Minibinder edits against Salmonella PduB

The starting design is a 91-residue helical minibinder: SSEEEEEEELELLEEIAEGLGISEENYELAERIAEEVRKRYAKYGLSEAVFRFIAVVAMRLYIRRNGDNVDADAVFRLTYRIVASLVKDYQ

Its target is the circularly permuted BMC domain of PduB, a bacterial microcompartment shell protein from Salmonella typhimurium: EFVGTAIGDTLGLVIANVDTALLDAMKLEKRYRSIGILGARTGAGPHIMAADEAVKATNTEVVSIELPRDTKGGAGHGSLIILGGNDVSDVKRGIEVALKELDRTF

Structure prediction before any mutation:
């Protein structure tokens, strides 16, 4: 479910219950019960800082990061970050922390 | 209004997809996949932007492993599976 808006240049989605088959299909480590997916228009620096704040403030880990690299003709933008945790409440809070950090930067 | 917010979310998703290196052709495919999955999950009241976000995520994860020559059925199946997991949260 979305927890962010276009005003924050960020979109967040939390999946409360993932099974190992879904994690395997996504090519992610198979040790989380919940994941949060954060998409942002911003560049790598602000996105990495937001993820860092999220995992410091909550019992979550960064599972995957897709950063803007090799974009032709322009500065990098657009990122996806996946947070993982064993309790959906931790993951929801981690996504909220990350969204707040991205809103503050922009 | 919520209609204006969703339109802004869809515009944001297109920008995110562009920045992630998803071509215009593959973004259009993700849009079609999202709409097809949305038809199958219409009763859950999830917005068009949710389905498209999930299709963009699935598309990016697919391209990361397999390159830009996209197998539409593979992306559709991953999108569908992620949506199926998401809607269980609405029990």

All structures here, and all verdicts on whether an edit strengthens, weakens or preserves binding, are computed rather than measured.

Binder helix 1 lays Leu12, Ile16 and Leu20 across a surface running from target Leu11 and Arg41 to Leu80. Helix 3 sets Phe53 and Val57 on the target's hydrophobic strands, while its Arg60 and Arg64 form salt bridges with target Glu66. Helix 4 reaches target Ala25 and Met26. Each mutant is compared with the parent sequence, meaning the best design so far.

1. Glu9→Gln with Glu15→Arg leaves predicted binding about the same, so the parent sequence stands. Binder Gln9 still touches target Leu11 and adds Ala6. Position 15 loses its salt bridge to target Arg41, a loss perhaps offset by new backbone hydrogen bonds from binder Gly19 to target Arg69 and His77.

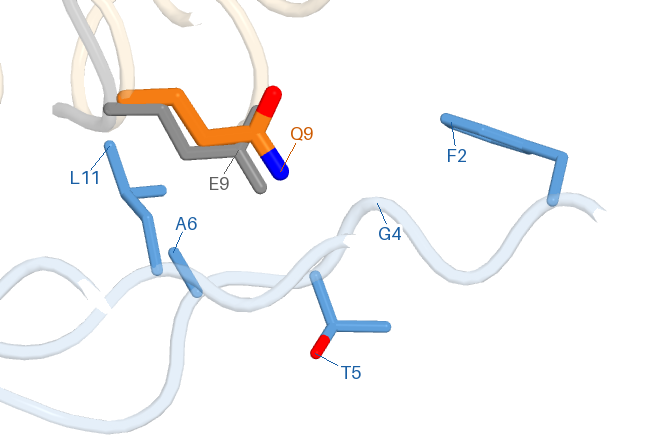
Glu9→Gln near target Ala6 and Leu11, with the old side chain gray, the new one orange and target residues blue. The close-ups each come from a single predicted structure, whose polar contacts are dashed; the text follows the consensus of the predictions, so the two can differ.

2. Gly19→Ser, Leu20→Ile, Ser47→Met and Ser85→Val give weaker predicted binding and are dropped. Binder Ser19 hydrogen-bonds to the target backbone at His77 and Gly78, and binder Val85 meets target Ile15 and Leu22. However, position 20 loses target Gly78, binder Met47 finds no lasting partner, and helix 3 gives up contacts with target Phe2 and Gly39. The gains may come at the cost of central packing.

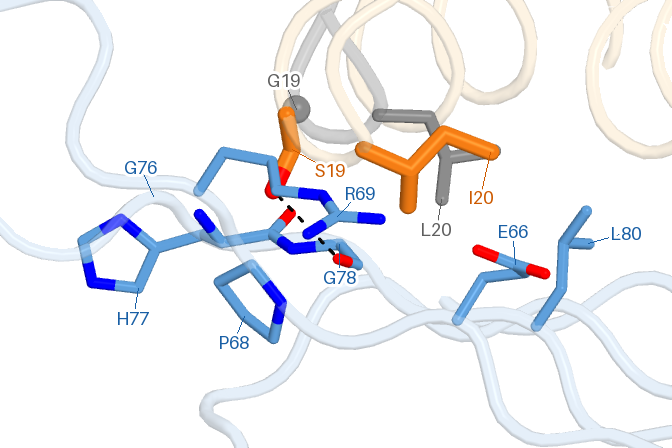
Leu20→Ile and Gly19→Ser near target Glu66, His77, Gly78 and Leu80.

3. With Ile16→Tyr, Phe53→Gln and Tyr90→Lys, the mutant is far less likely to bind, by the model, and is discarded. It cannot be placed reliably on the target. In the parent sequence, Phe53 covers target Phe2, Leu13, Ile37, Gly39 and Leu80, and binder Ile16 lies over target Gly39 and Ala40. A polar glutamine and a bulky tyrosine plausibly suit this nonpolar floor poorly, though neither is tested alone.

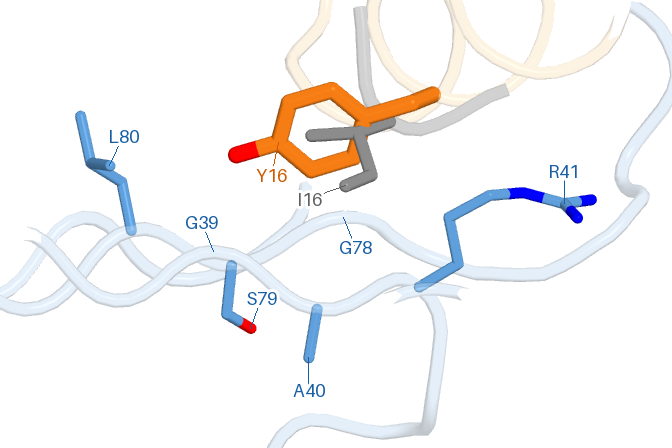
Ile16→Tyr beside target Gly39, Ala40 and Arg41.

4. Ile16→Leu, Arg60→His and Asp89→Tyr are predicted to destabilize the complex greatly, and none is kept. Binder Leu16 retains the isoleucine's partners, and Tyr89 reaches target Asn17. The shorter, mostly neutral His60 loses the salt bridge to target Glu66, while binder Glu9 and Leu12 come off target Leu11. Either loss could contribute.

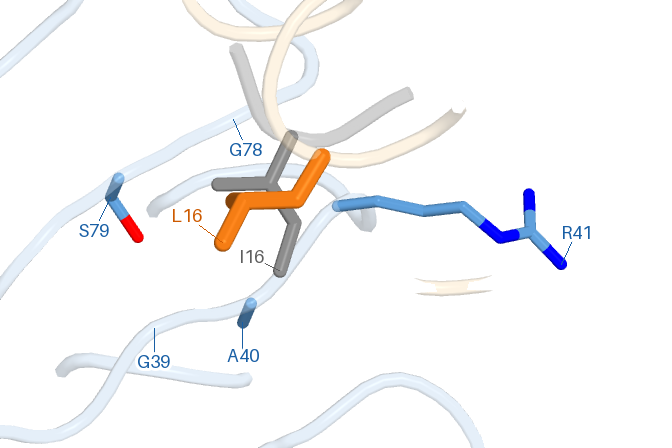
Ile16→Leu against target Gly39, Ala40 and Arg41.

5. Leu12→Tyr, Ile16→Asp and Ala49→Glu make predicted binding far weaker, leaving the parent sequence in place. No trustworthy bound arrangement emerges. Binder Ile16 and Ala49 ordinarily rest on target Gly39 and Phe2 respectively, so the cost of burying carboxylates there is a likely factor.

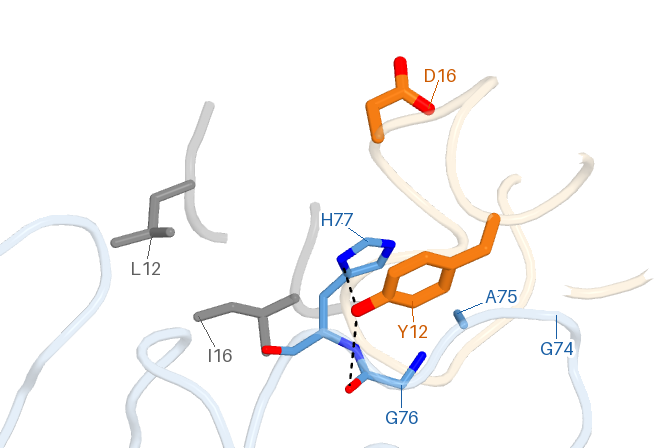
Leu12→Tyr and Ile16→Asp near target Gly74 to His77, with the old binder laid onto the new pose.

6. The mutant carrying Glu8→Ile, Glu9→His, Leu12→Asp and Arg64→His is predicted to bind far more weakly and is set aside. Binder Asp12 trades broad packing for a salt bridge with target Arg41, and binder His64 holds target Glu66 by a hydrogen bond in place of a salt bridge. Although Ile8 finds target Leu11, the binder shifts and its Ile16 leaves target Gly39 and Ala40, probably a poor exchange.

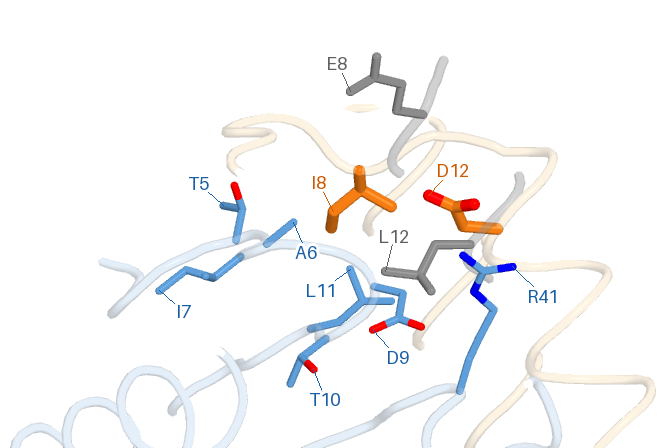
Leu12→Asp and Glu8→Ile near target Thr5, Leu11 and Arg41.

7. Glu8→Ala, Leu12→Ala, Asp89→Gln and Tyr90→Ala make little difference to predicted binding and are not adopted. Binder Ala12 still touches target Asp9 and Arg41, suggesting that the leucine's bulk is dispensable. Position 90 loses its hydrogen bond to target Glu1, while binder Gln89 adds one to the backbone of target Val14.

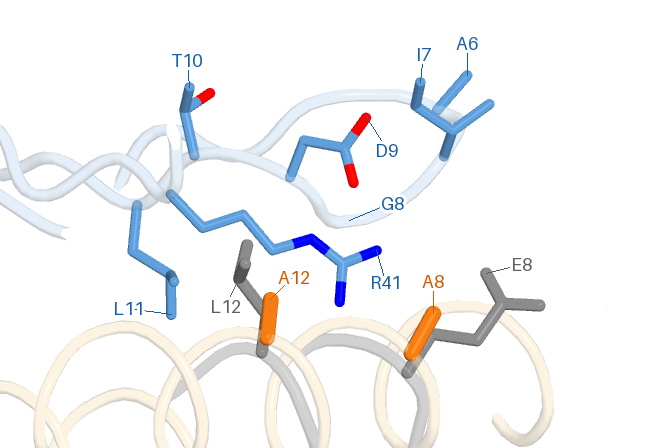
Leu12→Ala and Glu8→Ala near target Ile7, Asp9 and Arg41.

8. Glu9→Gln, Leu12→Ala, Ile82→Met and Ser85→Asn give stronger predicted binding, and this mutant becomes the parent sequence. Binder Gln9 reaches target Phe2, while Ala12 keeps only target Arg41. On helix 4, flexible Met82 exchanges target Met26 for Ile15 and Leu22. Binder Asn85, replacing a serine that hardly reached the surface, rests on target Leu22 and hydrogen-bonds to the Asp19 backbone. The helix 1 edits appeared earlier in neutral mutants, which points toward helix 4 without proving it responsible.

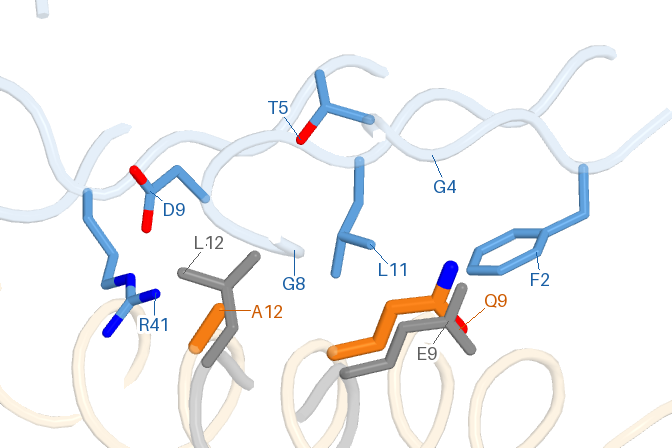
Leu12→Ala and Glu9→Gln near target Phe2, Leu11 and Arg41.

9. Ile16→Tyr, Gly19→Asp, Leu20→Tyr and Arg60→Trp are predicted to destabilize the complex severely and are rejected. Binder Tyr16 hydrogen-bonds along the target backbone from Asp9 to Leu11, and binder Asp19 pairs with target Arg41. Yet position 19 loses its backbone bond to target Arg69, position 20 leaves target Glu66 and Leu80, and position 60 loses its salt bridge. The large rings may keep the helices from seating well.

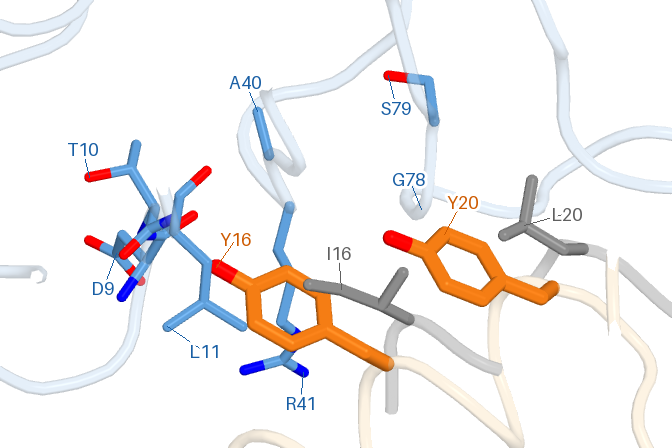
Ile16→Tyr and Leu20→Tyr near target Asp9, Leu11, Arg41 and Ser79.

10. Glu8→Gln, Val50→Phe, Arg81→Ile and Asp89→Ala yield much weaker predicted binding, so the parent sequence stays. Binder Phe50 touches target Phe2 as valine did. Binder Ile81 keeps target Leu22 but loses Ala21, and Ala89 cannot supply the side-chain hydrogen bond to target Asn17. Helix 1 also exchanges some contacts, but these modest changes do not explain so large a drop.

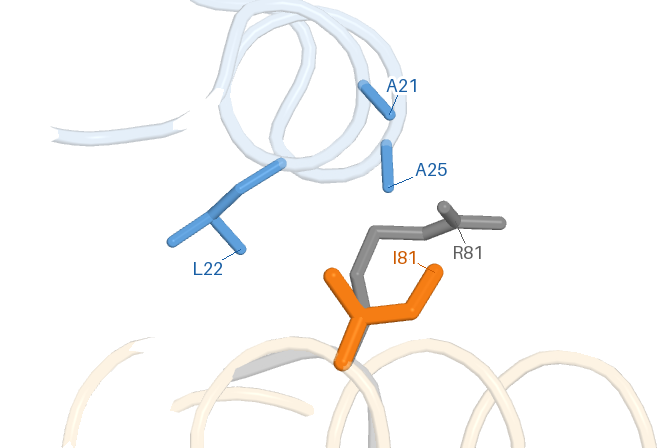
Arg81→Ile beside target Ala21, Leu22 and Ala25.

11. After Asn85→Tyr and Leu86→Tyr, predicted binding is essentially unchanged, and neither edit carries forward. Binder Tyr85 lies along target Val18, Asp19 and Leu22, while Tyr86 hydrogen-bonds to the backbone of target Phe2. Binder Arg81 loses its packing, so this edge seems to accommodate rings without net benefit.

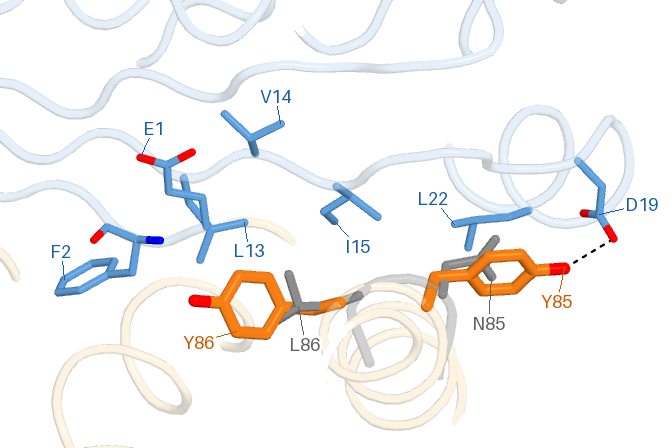
Asn85→Tyr and Leu86→Tyr near target Phe2, Leu13, Asp19 and Leu22.

12. The Leu13→Thr, Arg64→Asn and Asp89→Gln mutant is predicted to bind about as tightly as the parent sequence, which is retained. Binder Thr13 only grazes target Leu11, and Gln89 lacks the hydrogen bond to target Asn17. Positions 60 and 64 lose their salt bridges, but binder Asn64 hydrogen-bonds to target Glu66 and Arg69, suggesting that a neutral polar partner can suffice.

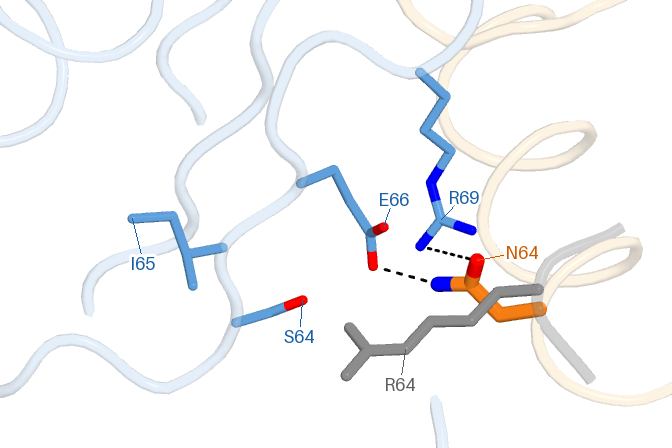
Arg64→Asn near target Ser64, Glu66 and Arg69.

13. Val50→Leu, Arg64→Ser and Asp89→Glu are predicted to stabilize the complex slightly, and all enter the parent sequence. The longer Leu50 reaches target Leu13 as well as Phe2. Binder Ser64 replaces the salt bridge to target Glu66 with a hydrogen bond, and Glu89 switches from target Asn17 to the Glu1 backbone. The small gain cannot be assigned to one edit.

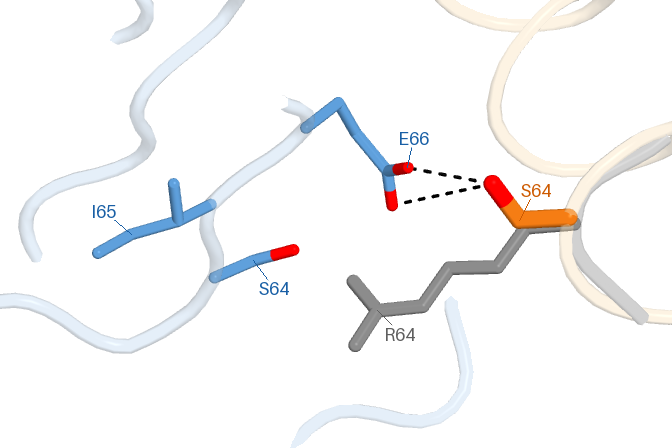
Binder Arg64→Ser facing target Ser64, Ile65 and Glu66.

14. With Glu5→Tyr, Leu61→Trp and Arg65→Tyr, predicted binding is probably weaker, and the edits are left behind. Binder Tyr5 gains target Ile7 and Gly8, while Trp61 leaves target Glu66 and spreads over target Met26, Ser64 and Ile82. Position 65 loses its hydrogen bond to the target Met26 backbone, and binder Leu78 lifts off target Ala25. Crowding beside the target helix is a possible cause.

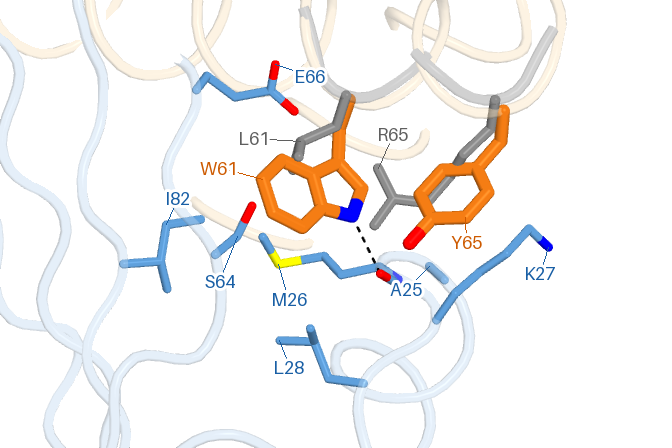
Leu61→Trp and Arg65→Tyr near target Met26, Lys27 and Ile82.

15. Glu15→Arg and the reversion Leu50→Val produce a mutant predicted to bind slightly more tightly, which becomes the parent sequence. Binder Arg15 forms a salt bridge with target Asp9, despite lying near the like charge of target Arg41. Binder Ile16 gains target Asp9 and Leu11, while Val50 gives up target Leu13. The arginine made no such bridge in the neutral mutant 1, so any benefit seems to depend on its surroundings.

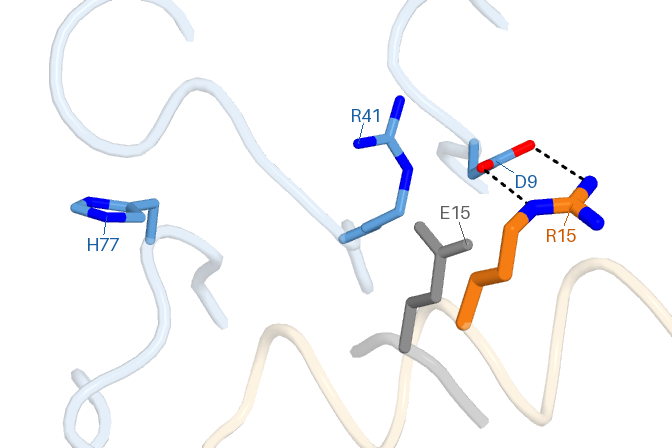
Glu15→Arg near target Asp9, Arg41 and His77.

16. Leu13→Val, Arg15→Glu, Lys39→Arg and Ser64→Arg leave the design less likely to bind, by the model, and are not kept. Binder Glu15 and Arg64 restore the original salt bridges to target Arg41 and Glu66, and binder Arg39 stays off the interface. However, positions 15 and 16 lose target Asp9, and the shorter Val13 scarcely reaches target Leu11. A looser helix 1 may be responsible.

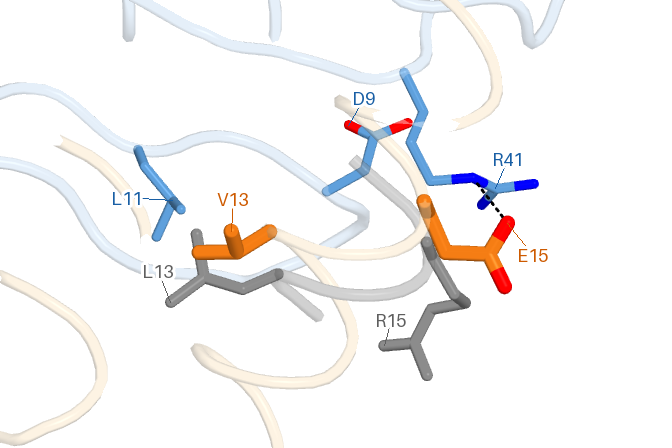
Arg15→Glu and Leu13→Val near target Asp9, Leu11 and Arg41.

17. Leu20→Lys, Phe53→Ile, Val57→Met and Tyr90→Arg sharply weaken predicted binding and are discarded. The model finds no dependable placement. Binder Leu20, Phe53 and Val57 normally cover the nonpolar patch around target Ile37 and Leu80, so adding a charge and removing the ring plausibly disrupts the core of the interface.

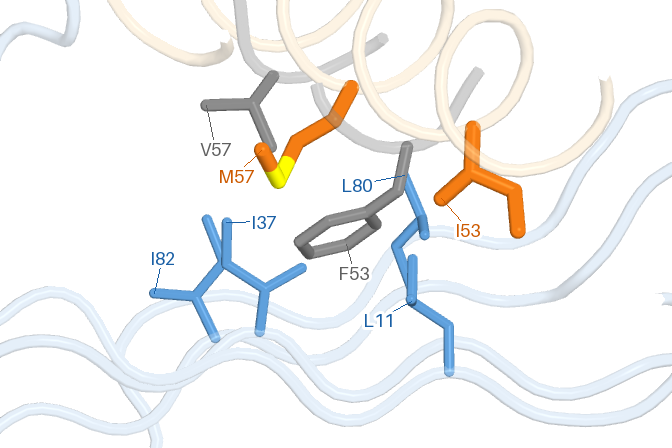
Phe53→Ile and Val57→Met near target Leu11, Ile37 and Leu80, with the old binder laid onto the new pose.

18. Glu7→Ala, Arg60→Lys and Glu89→Gln hold predicted binding roughly level, and the parent sequence remains. Binder positions 7 and 89 have little or no target contact before or after. Lys60 keeps target Leu80, touches Glu66 and hydrogen-bonds to the Leu67 backbone, so one long, positive side chain can apparently stand in for another.

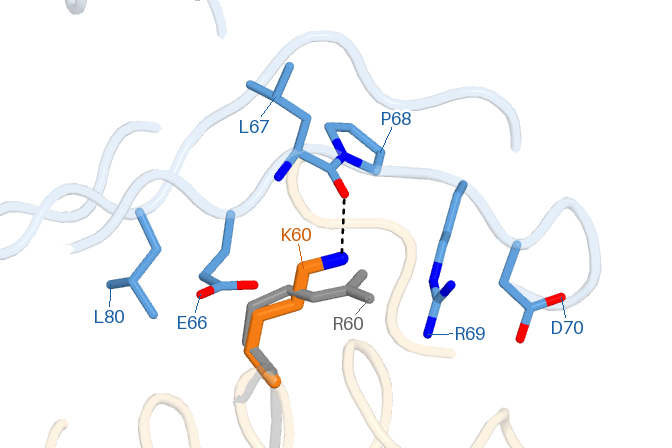
Arg60→Lys near target Glu66, Leu67 and Leu80.

The best design is mutant 15, predicted to bind far more tightly than the start and with a confidently modelled interface. It carries Glu9→Gln, Leu12→Ala, Glu15→Arg, Arg64→Ser, Ile82→Met, Ser85→Asn and Asp89→Glu.

Final sequence: SSEEEEEEQLEALERIAEGLGISEENYELAERIAEEVRKRYAKYGLSEAVFRFIAVVAMRLYISRNGDNVDADAVFRLTYRMVANLVKEYQ

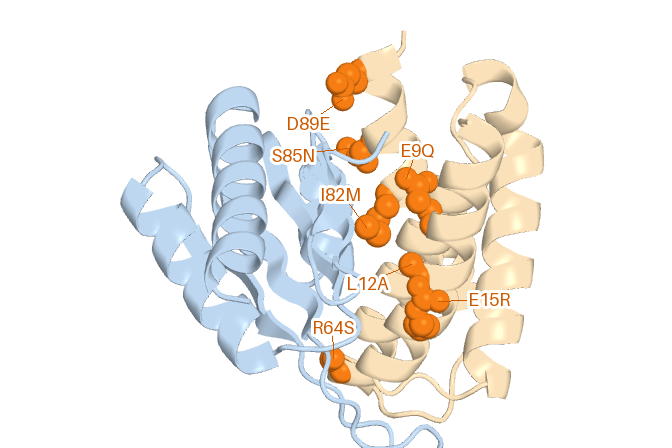
The final complex, with the target pale blue, the binder pale orange and side chains that differ from the start as orange spheres.

The predictions favor a hydrophobic center of binder Ile16, Leu20, Phe53 and Val57 over target Leu11, Leu13, Ile37, Gly39 and Leu80, with binder Gly19 bonding backbone to backbone with the adjoining target loop. Every mutant that alters this group fares worse, though always with several edits at once.

Around that center, they favor binder Met82 on target Ile15 and Leu22, and a side chain at 85, asparagine or tyrosine, that both packs and hydrogen-bonds near target Asp19. Binder position 60 suits arginine or lysine, 64 can be a small polar partner for target Glu66, 12 can shrink to alanine, and 15 accepts an arginine that reaches target Asp9. They argue against charged, polar or bulkier replacements in the hydrophobic center, even when these add hydrogen bonds or salt bridges.